The starting design was an antibody Fv modelled against a Streptomyces flavin reductase, with its heavy CDR3 at the centre of the interface and its light CDR1 alongside.

Target sequence: MAGIVTAGQHGQHGPQAGARSGRADESSFRRAMGTFGTGVAVVTTTGPGGPYATTVNSLTSVSLEPPLLLVCLKKGARTAAAVSAAGAFTVSVLSAGQAGTAARLAASGRPSGERALEGIPHRPGWHGIPVLSGSLSHFGCRVERELPGGDHTIFLGRVHELGTAPDDEPLLYYRGQFARLG

Starting design: VH: QVQLVQSGAEVKKPGASVKVSCRASGYDLANFGISWVRQAPGQGLEWMGWINMLDSFTDYSQKLQGRVTMTTDTSTNTVYMELRTLQSDDTAVYYCARWAIFELMGSDNYDMDVWGQGTTVTVSS VL: DVVMTQSPLSLPVTLGQPASISCRSSQSLLDDDGDIVVNWFQQGPGQSPRRLIYKASNRASGVPDRFSGSGSGTDFTLKISRVEAEDVGVYYCMQLVELPYTFGGGTKVEIK

Structure prediction before any mutation:
Amino acid sequence: MAGIVTAGQHGQHGPQAGARSGRADESSFRRAMGTFGTGVAVVTTTGPGGPYATTVNSLTSVSLEPPLLLVCLKKGARTAAAVSAAGAFTVSVLSAGQAGTAARLAASGRPSGERALEGIPHRPGWHGIPVLSGSLSHFGCRVERELPGGDHTIFLGRVHELGTAPDDEPLLYYRGQFARLG
Amino acid sequence: QVQLVQSGAEVKKPGASVKVSCRASGYDLANFGISWVRQAPGQGLEWMGWINMLDSFTDYSQKLQGRVTMTTDTSTNTVYMELRTLQSDDTAVYYCARWAIFELMGSDNYDMDVWGQGTTVTVSS
Amino acid sequence: DVVMTQSPLSLPVTLGQPASISCRSSQSLLDDDGDIVVNWFQQGPGQSPRRLIYKASNRASGVPDRFSGSGSGTDFTLKISRVEAEDVGVYYCMQLVELPYTFGGGTKVEIK
Repeated sequence: MAGIVTAGQHGQHGPQAGARSGRADESSFRRAMGTFGTGVAVVTTTGPGGPYATTVNSLTSVSLEPPLLLVCLKKGARTAAAVSAAGAFTVSVLSAGQAGTAARLAASGRPSGERALEGIPHRPGWHGIPVLSGSLSHFGCRVERELPGGDHTIFLGRVHELGTAPDDEPLLYYRGQFARLG
Repeated sequence: QVQLVQSGAEVKKPGASVKVSCRASGYDLANFGISWVRQAPGQGLEWMGWINMLDSFTDYSQKLQGRVTMTTDTSTNTVYMELRTLQSDDTAVYYCARWAIFELMGSDNYDMDVWGQGTTVTVSS
Repeated sequence: DVVMTQSPLSLPVTLGQPASISCRSSQSLLDDDGDIVVNWFQQGPGQSPRRLIYKASNRASGVPDRFSGSGSGTDFTLKISRVEAEDVGVYYCMQLVELPYTFGGGTKVEIK
């Protein structure tokens, strides 16, 4: 990976770093990736002990025919293991009003199992996998492939069901912060 | 500079309530949460709970459930922690700390990275 | 509740020498995302705590490189490669995996 802002100065020098090259350590990588504004989504699946859910911004479309998307989930994460075991997952694309839900389902120490979605409005979707209510759109997916991606697993999903909701503003993520369309 | 500035020391009687403020400066509180930690004299640290500014969601330590309430005033970039039905073992220094324990690609880790100066609350009969 | 047990409780050290502080949890601190969520804090005399290490081994911004964290499973260590006078104070580990979040009992570092 090339063209990454240097992290070696730890903010002690040059408050406006500019486009300076440096090592791709974790902090520099996160900072550079943060300039790429994204939507925010929640991946859900089912498994023993109840639903699994986690917030991602790693959603991308892959193909129109067949209809494919992908998401990236951390290796060792329970949701990643559950998606792999179920062979299916749902993606709920979040609206601007769902920032709190996004933060909660991204947080360490969040409830798991039967309590994972407690207090979060949802309904059963494709193959009974939860769809978050209030989302802009959702995709019911079968796992087409799992690909290694370093410390993540790339889940290629074949879309078998989708839906969109009435027009609403998206939840965005930019430079490590939630944002709205301005 | 990122700072959390807390209200001053308080002396209370058993059965009373205390409300401690924590004002954030140098960043927008609306994109973060605040955790509260207390430290009794000569003792270690005890986590009390946190408030998420994005949806006003709170988690409180079960030990304090029913006695603690955390609220915000976004116009002043301030969080409040109220502890009711005070007892002598509530005597402590109360700290607020920045809280954001979520990570997406492109975020830094903010979990308790900034602490307030502490507020001494003394409960004596 | 997850119990965090620190040892030693008191650690007298000589300036310039290494120091090591142990923290043991009553259960695994691996969270649902596969991260080990143990943080380390230092509280100098009369001061608020400050964060040294997050997620077991990541040094916080502005923390000198003489501090390092390591560990897995239930056993975690904070090391200071060369103790300096400013390193005195009480060191705490903290788990952020299961509510209520809990701290270790603390390790007081003093200069001999």

Every structure here was computed, as was every judgement of whether binding rose, fell or held. Numbering runs sequentially along each chain, without an antibody scheme. Binder residues are marked heavy or light, and unmarked residues are the target's.

Heavy L104 lay against T55, V56, N57 and Y173, heavy F102 against A103, A106 and F178, and heavy E103 formed a salt bridge with R30. Light D32, D33 and D35 paired with R78, R110 and K74, respectively.

The predicted verdict on heavy M105V/G106L was that binding worsened. In CDR3, the methionine had touched M33, and the backbone at these positions had hydrogen-bonded to N57 and G176. Branched side chains may have strained the loop, but the variant could not be placed reliably.

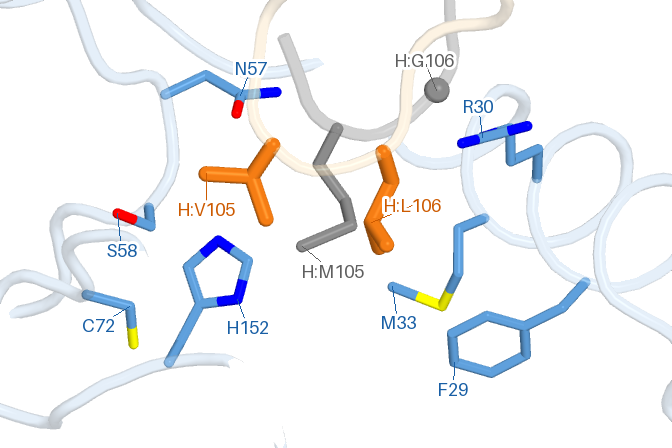
Heavy M105V/G106L near target M33 and N57, with old side chains gray, new ones orange and target residues blue. In every panel, a dashed line is a polar contact in that particular model; the description keeps to bonds found in a majority of the models.

The affinity computed for heavy L54F/F102L with light D35G trailed the incumbent's by far. These swaps altered hydrophobic contacts on either side of F178 and removed the acid facing K74. No dependable pose emerged to show which mattered most.

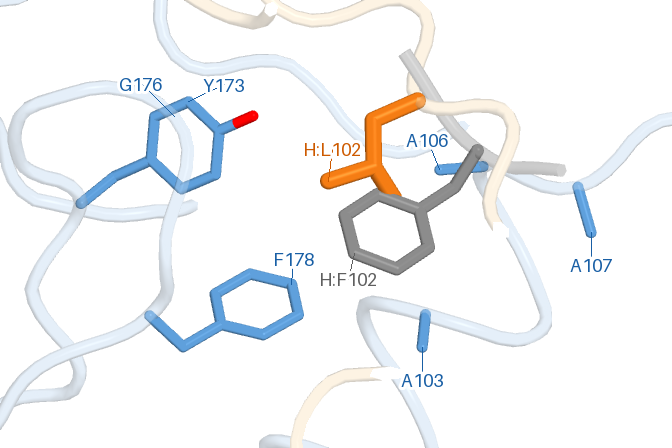
Heavy F102L near target A103, A106 and F178.

Against the incumbent, light V37L/L96Y tied on predicted affinity. The CDR1 leucine touched S108 as valine had, and the CDR3 tyrosine made firmer contact there, but light D31 lost its hydrogen bond to that serine. The extra bulk seemed merely to trade contacts.

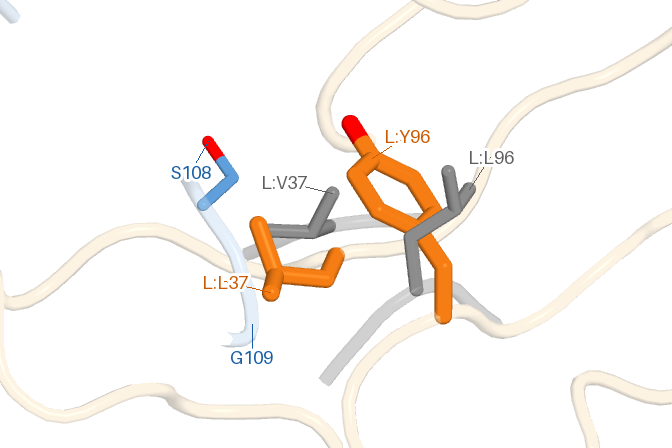
Light V37L/L96Y near target S108 and G109.

With heavy G106E and light D31S/V97W, modelled binding worsened. The pose shifted, and the glutamate reached M33, G34 and Y173 and hydrogen-bonded to N57. However, heavy E103 lost its salt bridge to R30, the serine lacked the aspartate's bond to S108, and the tryptophan only grazed the target. Those losses plausibly outweighed the gains.

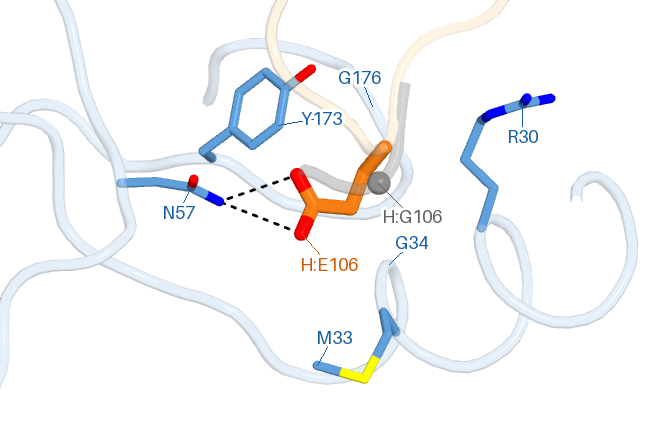
Heavy G106E near target M33, G34, N57 and Y173.

The affinity predicted for light D32Q/V97A exceeded the incumbent's, and both swaps were kept. The CDR1 glutamine gave up a salt bridge with R78 but retained the backbone bond and packing there, while also touching R110 and bonding to its backbone. The alanine, like the valine, hardly met G109. A longer neutral amide may suit the space between these arginines, although it was not tested alone.

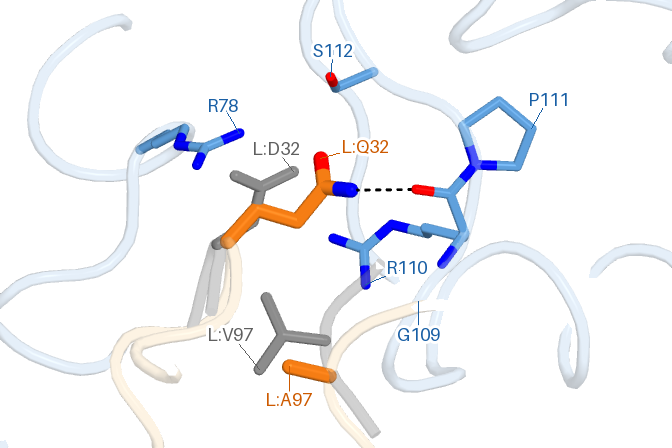
Light D32Q/V97A near target R78, G109 and R110.

Against the new incumbent, heavy F32L with light D33Y lost heavily on computed affinity and gave no trustworthy pose. The phenylalanine had only brushed Q177, whereas the aspartate had hydrogen-bonded to T54 and paired with R110. Replacing that acid with a bulky neutral ring was the likelier cause.

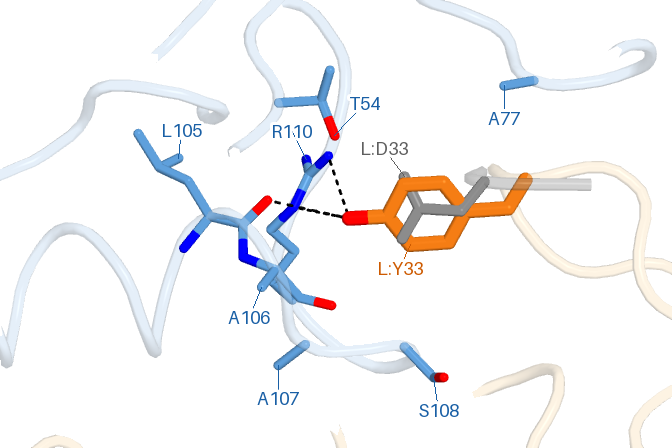
Light D33Y near target T54 and R110.

For heavy N31G/F32D/D108Y, the computed verdict was improved binding, and this became the incumbent. The pose shifted. In CDR1, contact with Q177 passed from the former asparagine to the new aspartate, and heavy D28 gained a backbone bond to it. Heavy L54 also reached R180. The CDR3 tyrosine forfeited a salt bridge with R31 and just skimmed R30, so the benefit probably came from the overall reseating.

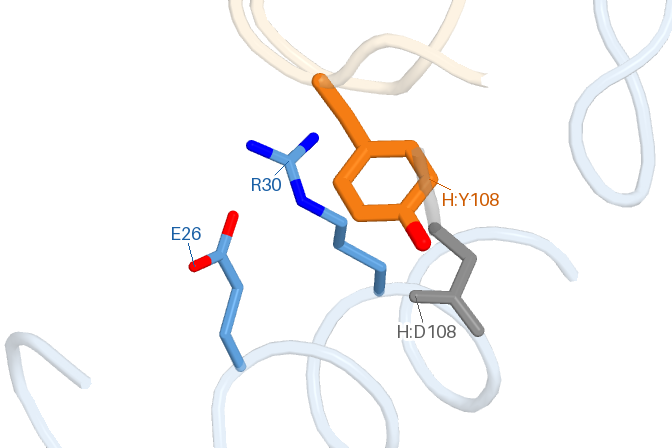
Heavy D108Y near target E26 and R30, with the old binder laid onto the new pose.

The predicted affinity of heavy S107N/Y108E trailed the incumbent's. Glutamate restored the R31 salt bridge, but asparagine rested against Y173 without the serine's hydrogen bond to R30. The recently gained contacts with Q177, R180 and A99 also disappeared, which may have cost more than the charge pair returned.

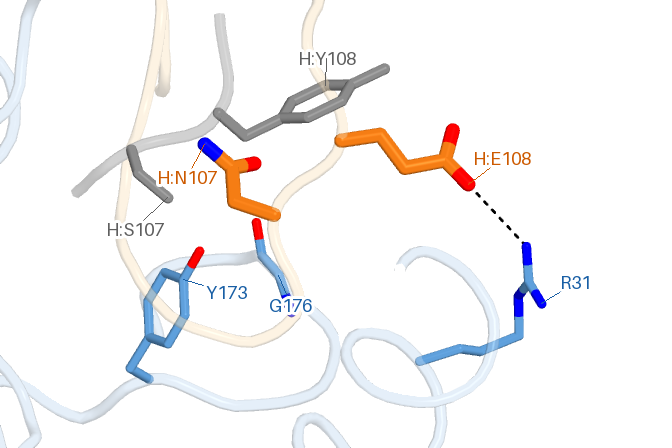
Heavy S107N/Y108E near target R31 and Y173, with the old binder laid onto the new pose.

Against the same incumbent, heavy S107N/Y108E with light L99Y won on predicted affinity, and all three were carried forward. Leucine had scarcely reached G109, but tyrosine lay along G109, R110 and P111, with a backbone bond to G109. The glutamate again paired with R31, and the asparagine's backbone bonded to R30. Only light L99Y separated this design from the previous one, so it made the difference in this background, probably by giving the target loop a broad ring to rest on.

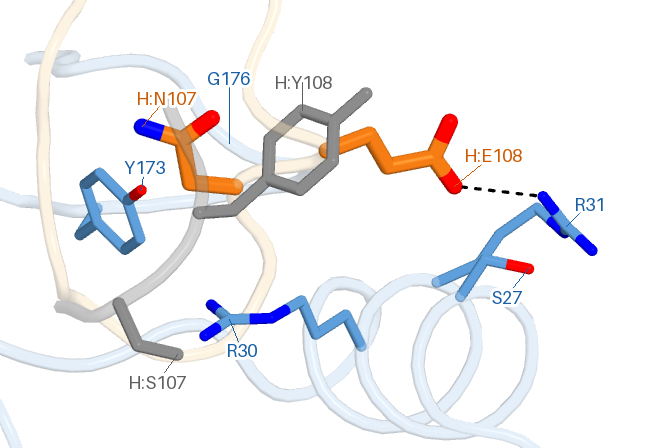
Heavy S107N/Y108E near target R30 and R31, with the old binder laid onto the new pose.

With heavy L54M/G106Y, modelled binding improved, and the pair entered the incumbent. The flexible CDR2 methionine kept leucine's contacts with A99 and F178 and extended to A179 and R180. Tyrosine exchanged glycine's backbone bond to G176 for contact with D151 and H152, including a hydrogen bond to D151, while heavy F102 left F178. Either swap could have supplied the gain.

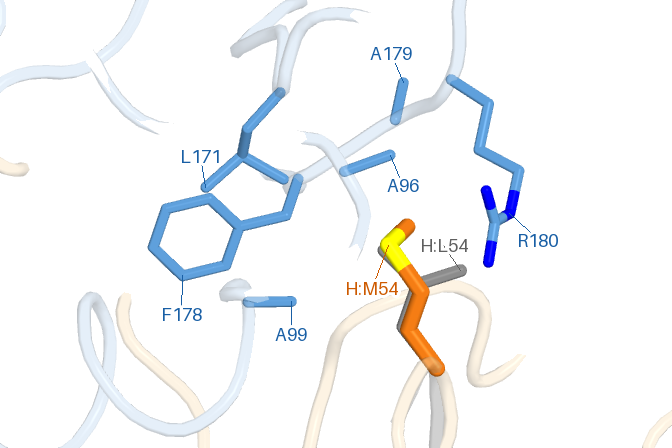
Heavy L54M near target A99, F178, A179 and R180.

The affinity expected from heavy D28N/L104I/M105L was about equal to the incumbent's. Asparagine preserved the backbone bond to Q177, and leucine kept methionine's packing and backbone bond at H152. Isoleucine occupied the same largely hydrophobic site among V40, T55, N57, Y173 and F178, adding V56. Little had changed chemically at the interface.

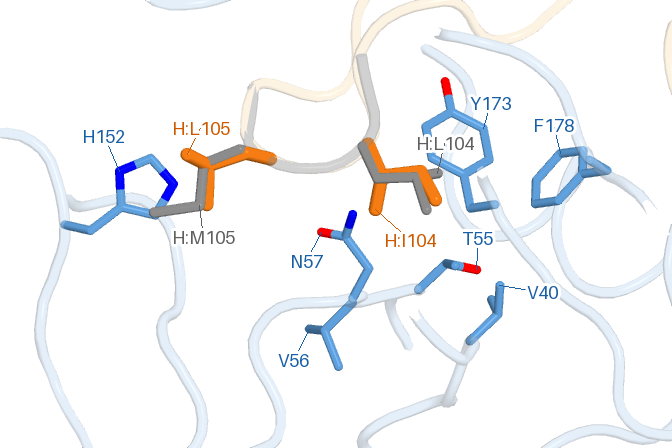
Heavy L104I/M105L near target V40, V56, H152 and Y173.

Against the incumbent, heavy N52A/L104I tied on modelled affinity. Isoleucine again added V56, while the smaller CDR2 alanine lost most of asparagine's contact with A99 and G100. That contact was apparently dispensable, or offset elsewhere.

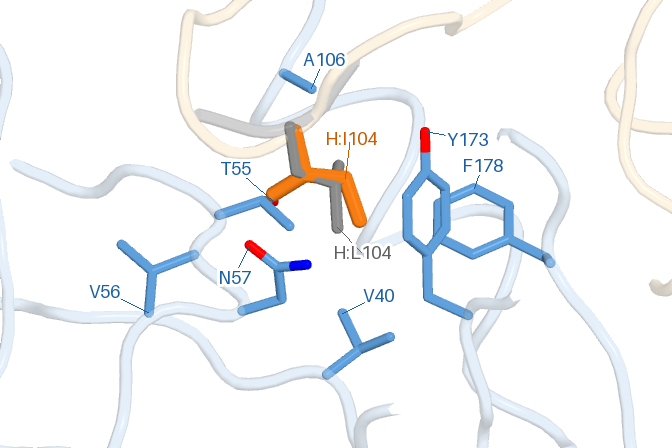
Heavy L104I near target V40, V56, Y173 and F178.

For heavy D59W/N107Y with light G34L, predicted binding worsened sharply. In a shifted pose, the tyrosine found G34, Y173 and G176 in place of a bond to A106, and the leucine met G76 and A77. But the CDR2 tryptophan made no lasting contact where aspartate had paired with R104, and heavy W50 lost R104 too. The added bulk apparently could not compensate for that disruption.

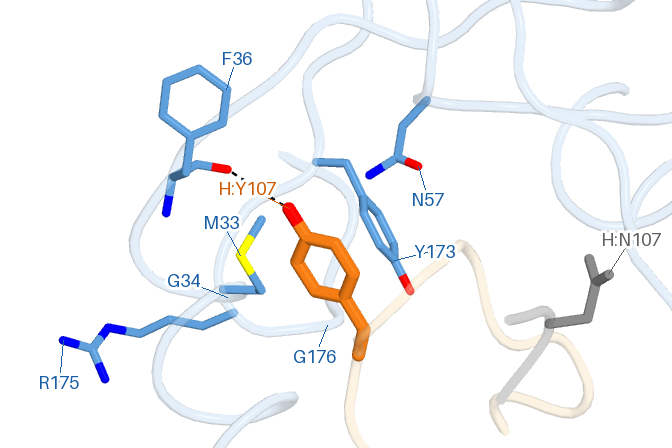
Heavy N107Y near target G34, F36, Y173 and G176, with the old binder laid onto the new pose.

The computed affinity of heavy L104I/M105L roughly matched the incumbent's. As before, the old contacts survived and V56 was added. The tie with or without heavy D28N suggested that the charge at that position mattered little.

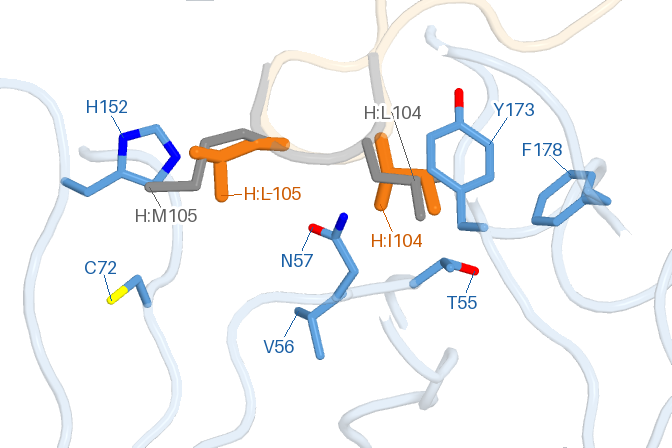
Heavy L104I/M105L near target V56, H152, Y173 and F178.

Against the incumbent, heavy D28T/N109K came out level on predicted affinity. Threonine kept the Q177 bond, as expected for a backbone interaction. The CDR3 lysine hydrogen-bonded to S108 and the backbone of A106, where asparagine had hardly made contact. The contacts did not explain why this brought no gain.

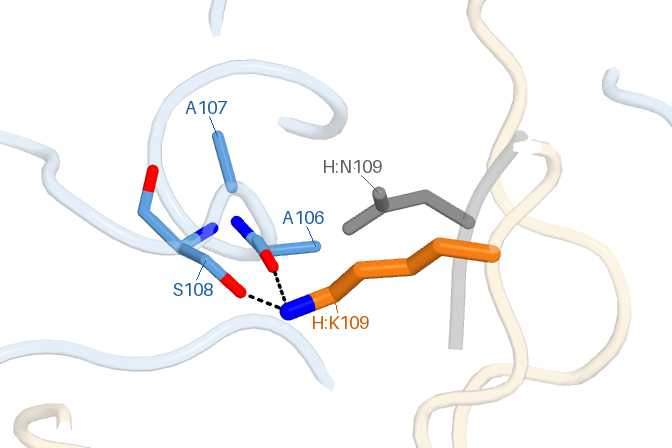
Heavy N109K near target A106 and S108.

The modelled verdict on heavy D32N with light Y99M was worsened binding. Asparagine lost the aspartate's hydrogen bond to Q177, and the bond from heavy D28 went too. Methionine made a backbone bond to G109 but lacked the ring's contact with P111. Both swaps undid features of earlier gains, and either could have been responsible.

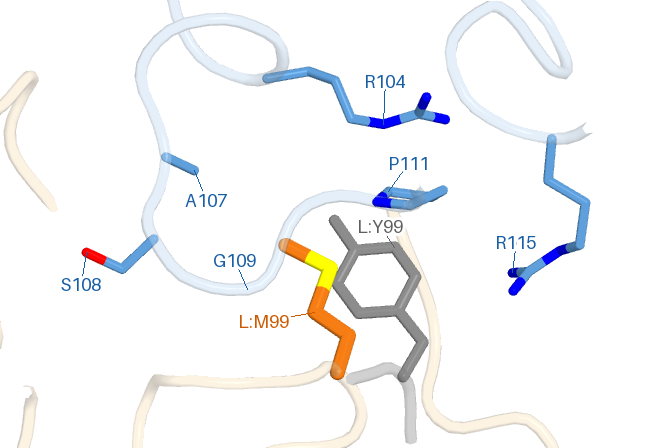
Light Y99M near target G109 and P111.

The affinity predicted for light Q32R/A97P fell short of the incumbent's. Arginine kept the backbone bond to R78 and reached A106 and A107, but brought a positive charge close to R110. Proline remained peripheral, and light Y101 lost its bond to the S108 backbone. Charge repulsion was a plausible cause, though not an isolated one.

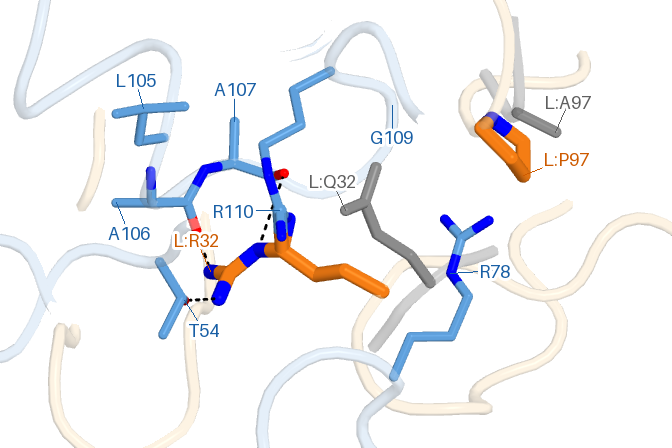
Light Q32R/A97P near target R78, A107 and R110.

The best design therefore carried heavy N31G/F32D/L54M/G106Y/S107N/D108E and light D32Q/V97A/L99Y. Its predicted binding was far better than the start's, and its interface was modelled with confidence.

Final design: VH: QVQLVQSGAEVKKPGASVKVSCRASGYDLAGDGISWVRQAPGQGLEWMGWINMMDSFTDYSQKLQGRVTMTTDTSTNTVYMELRTLQSDDTAVYYCARWAIFELMYNENYDMDVWGQGTTVTVSS VL: DVVMTQSPLSLPVTLGQPASISCRSSQSLLDQDGDIVVNWFQQGPGQSPRRLIYKASNRASGVPDRFSGSGSGTDFTLKISRVEAEDVGVYYCMQLAEYPYTFGGGTKVEIK

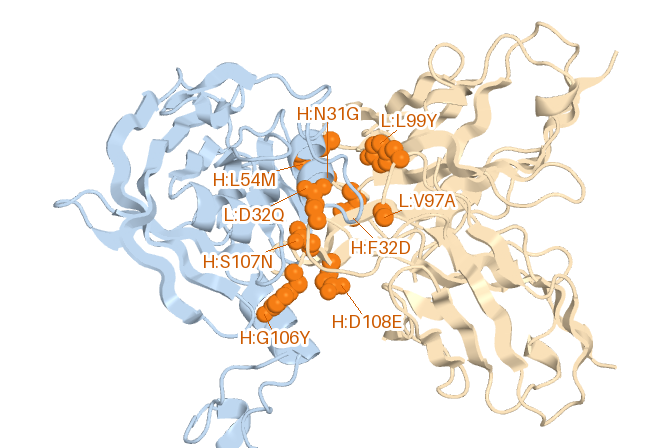
The whole final complex, with the target pale blue, the binder pale orange and side chains that differ from the start as orange spheres.

The predictions favored a hydrophobic core ringed by acids and hydrogen bonds. Leucine or isoleucine at heavy 104 suited the site around V40, Y173 and F178, and methionine or leucine at heavy 105 suited H152. The best design added methionine at heavy 54 along F178 to R180, tyrosine at heavy 106 beside D151, and tyrosine at light 99 against P111, the most clearly isolated gain. Its acids at heavy 59, heavy 103, light 33 and light 35 met R104, R30, R110 and K74, while aspartate at heavy 32 bonded to Q177 and neutral glutamine at light 32 spanned R78 and R110. Heavy 28 tolerated several polar side chains. With the caveat that these swaps came in groups, the predictions argued against removing those acids, placing a positive charge beside R110, or adding bulk at the expense of established polar contacts.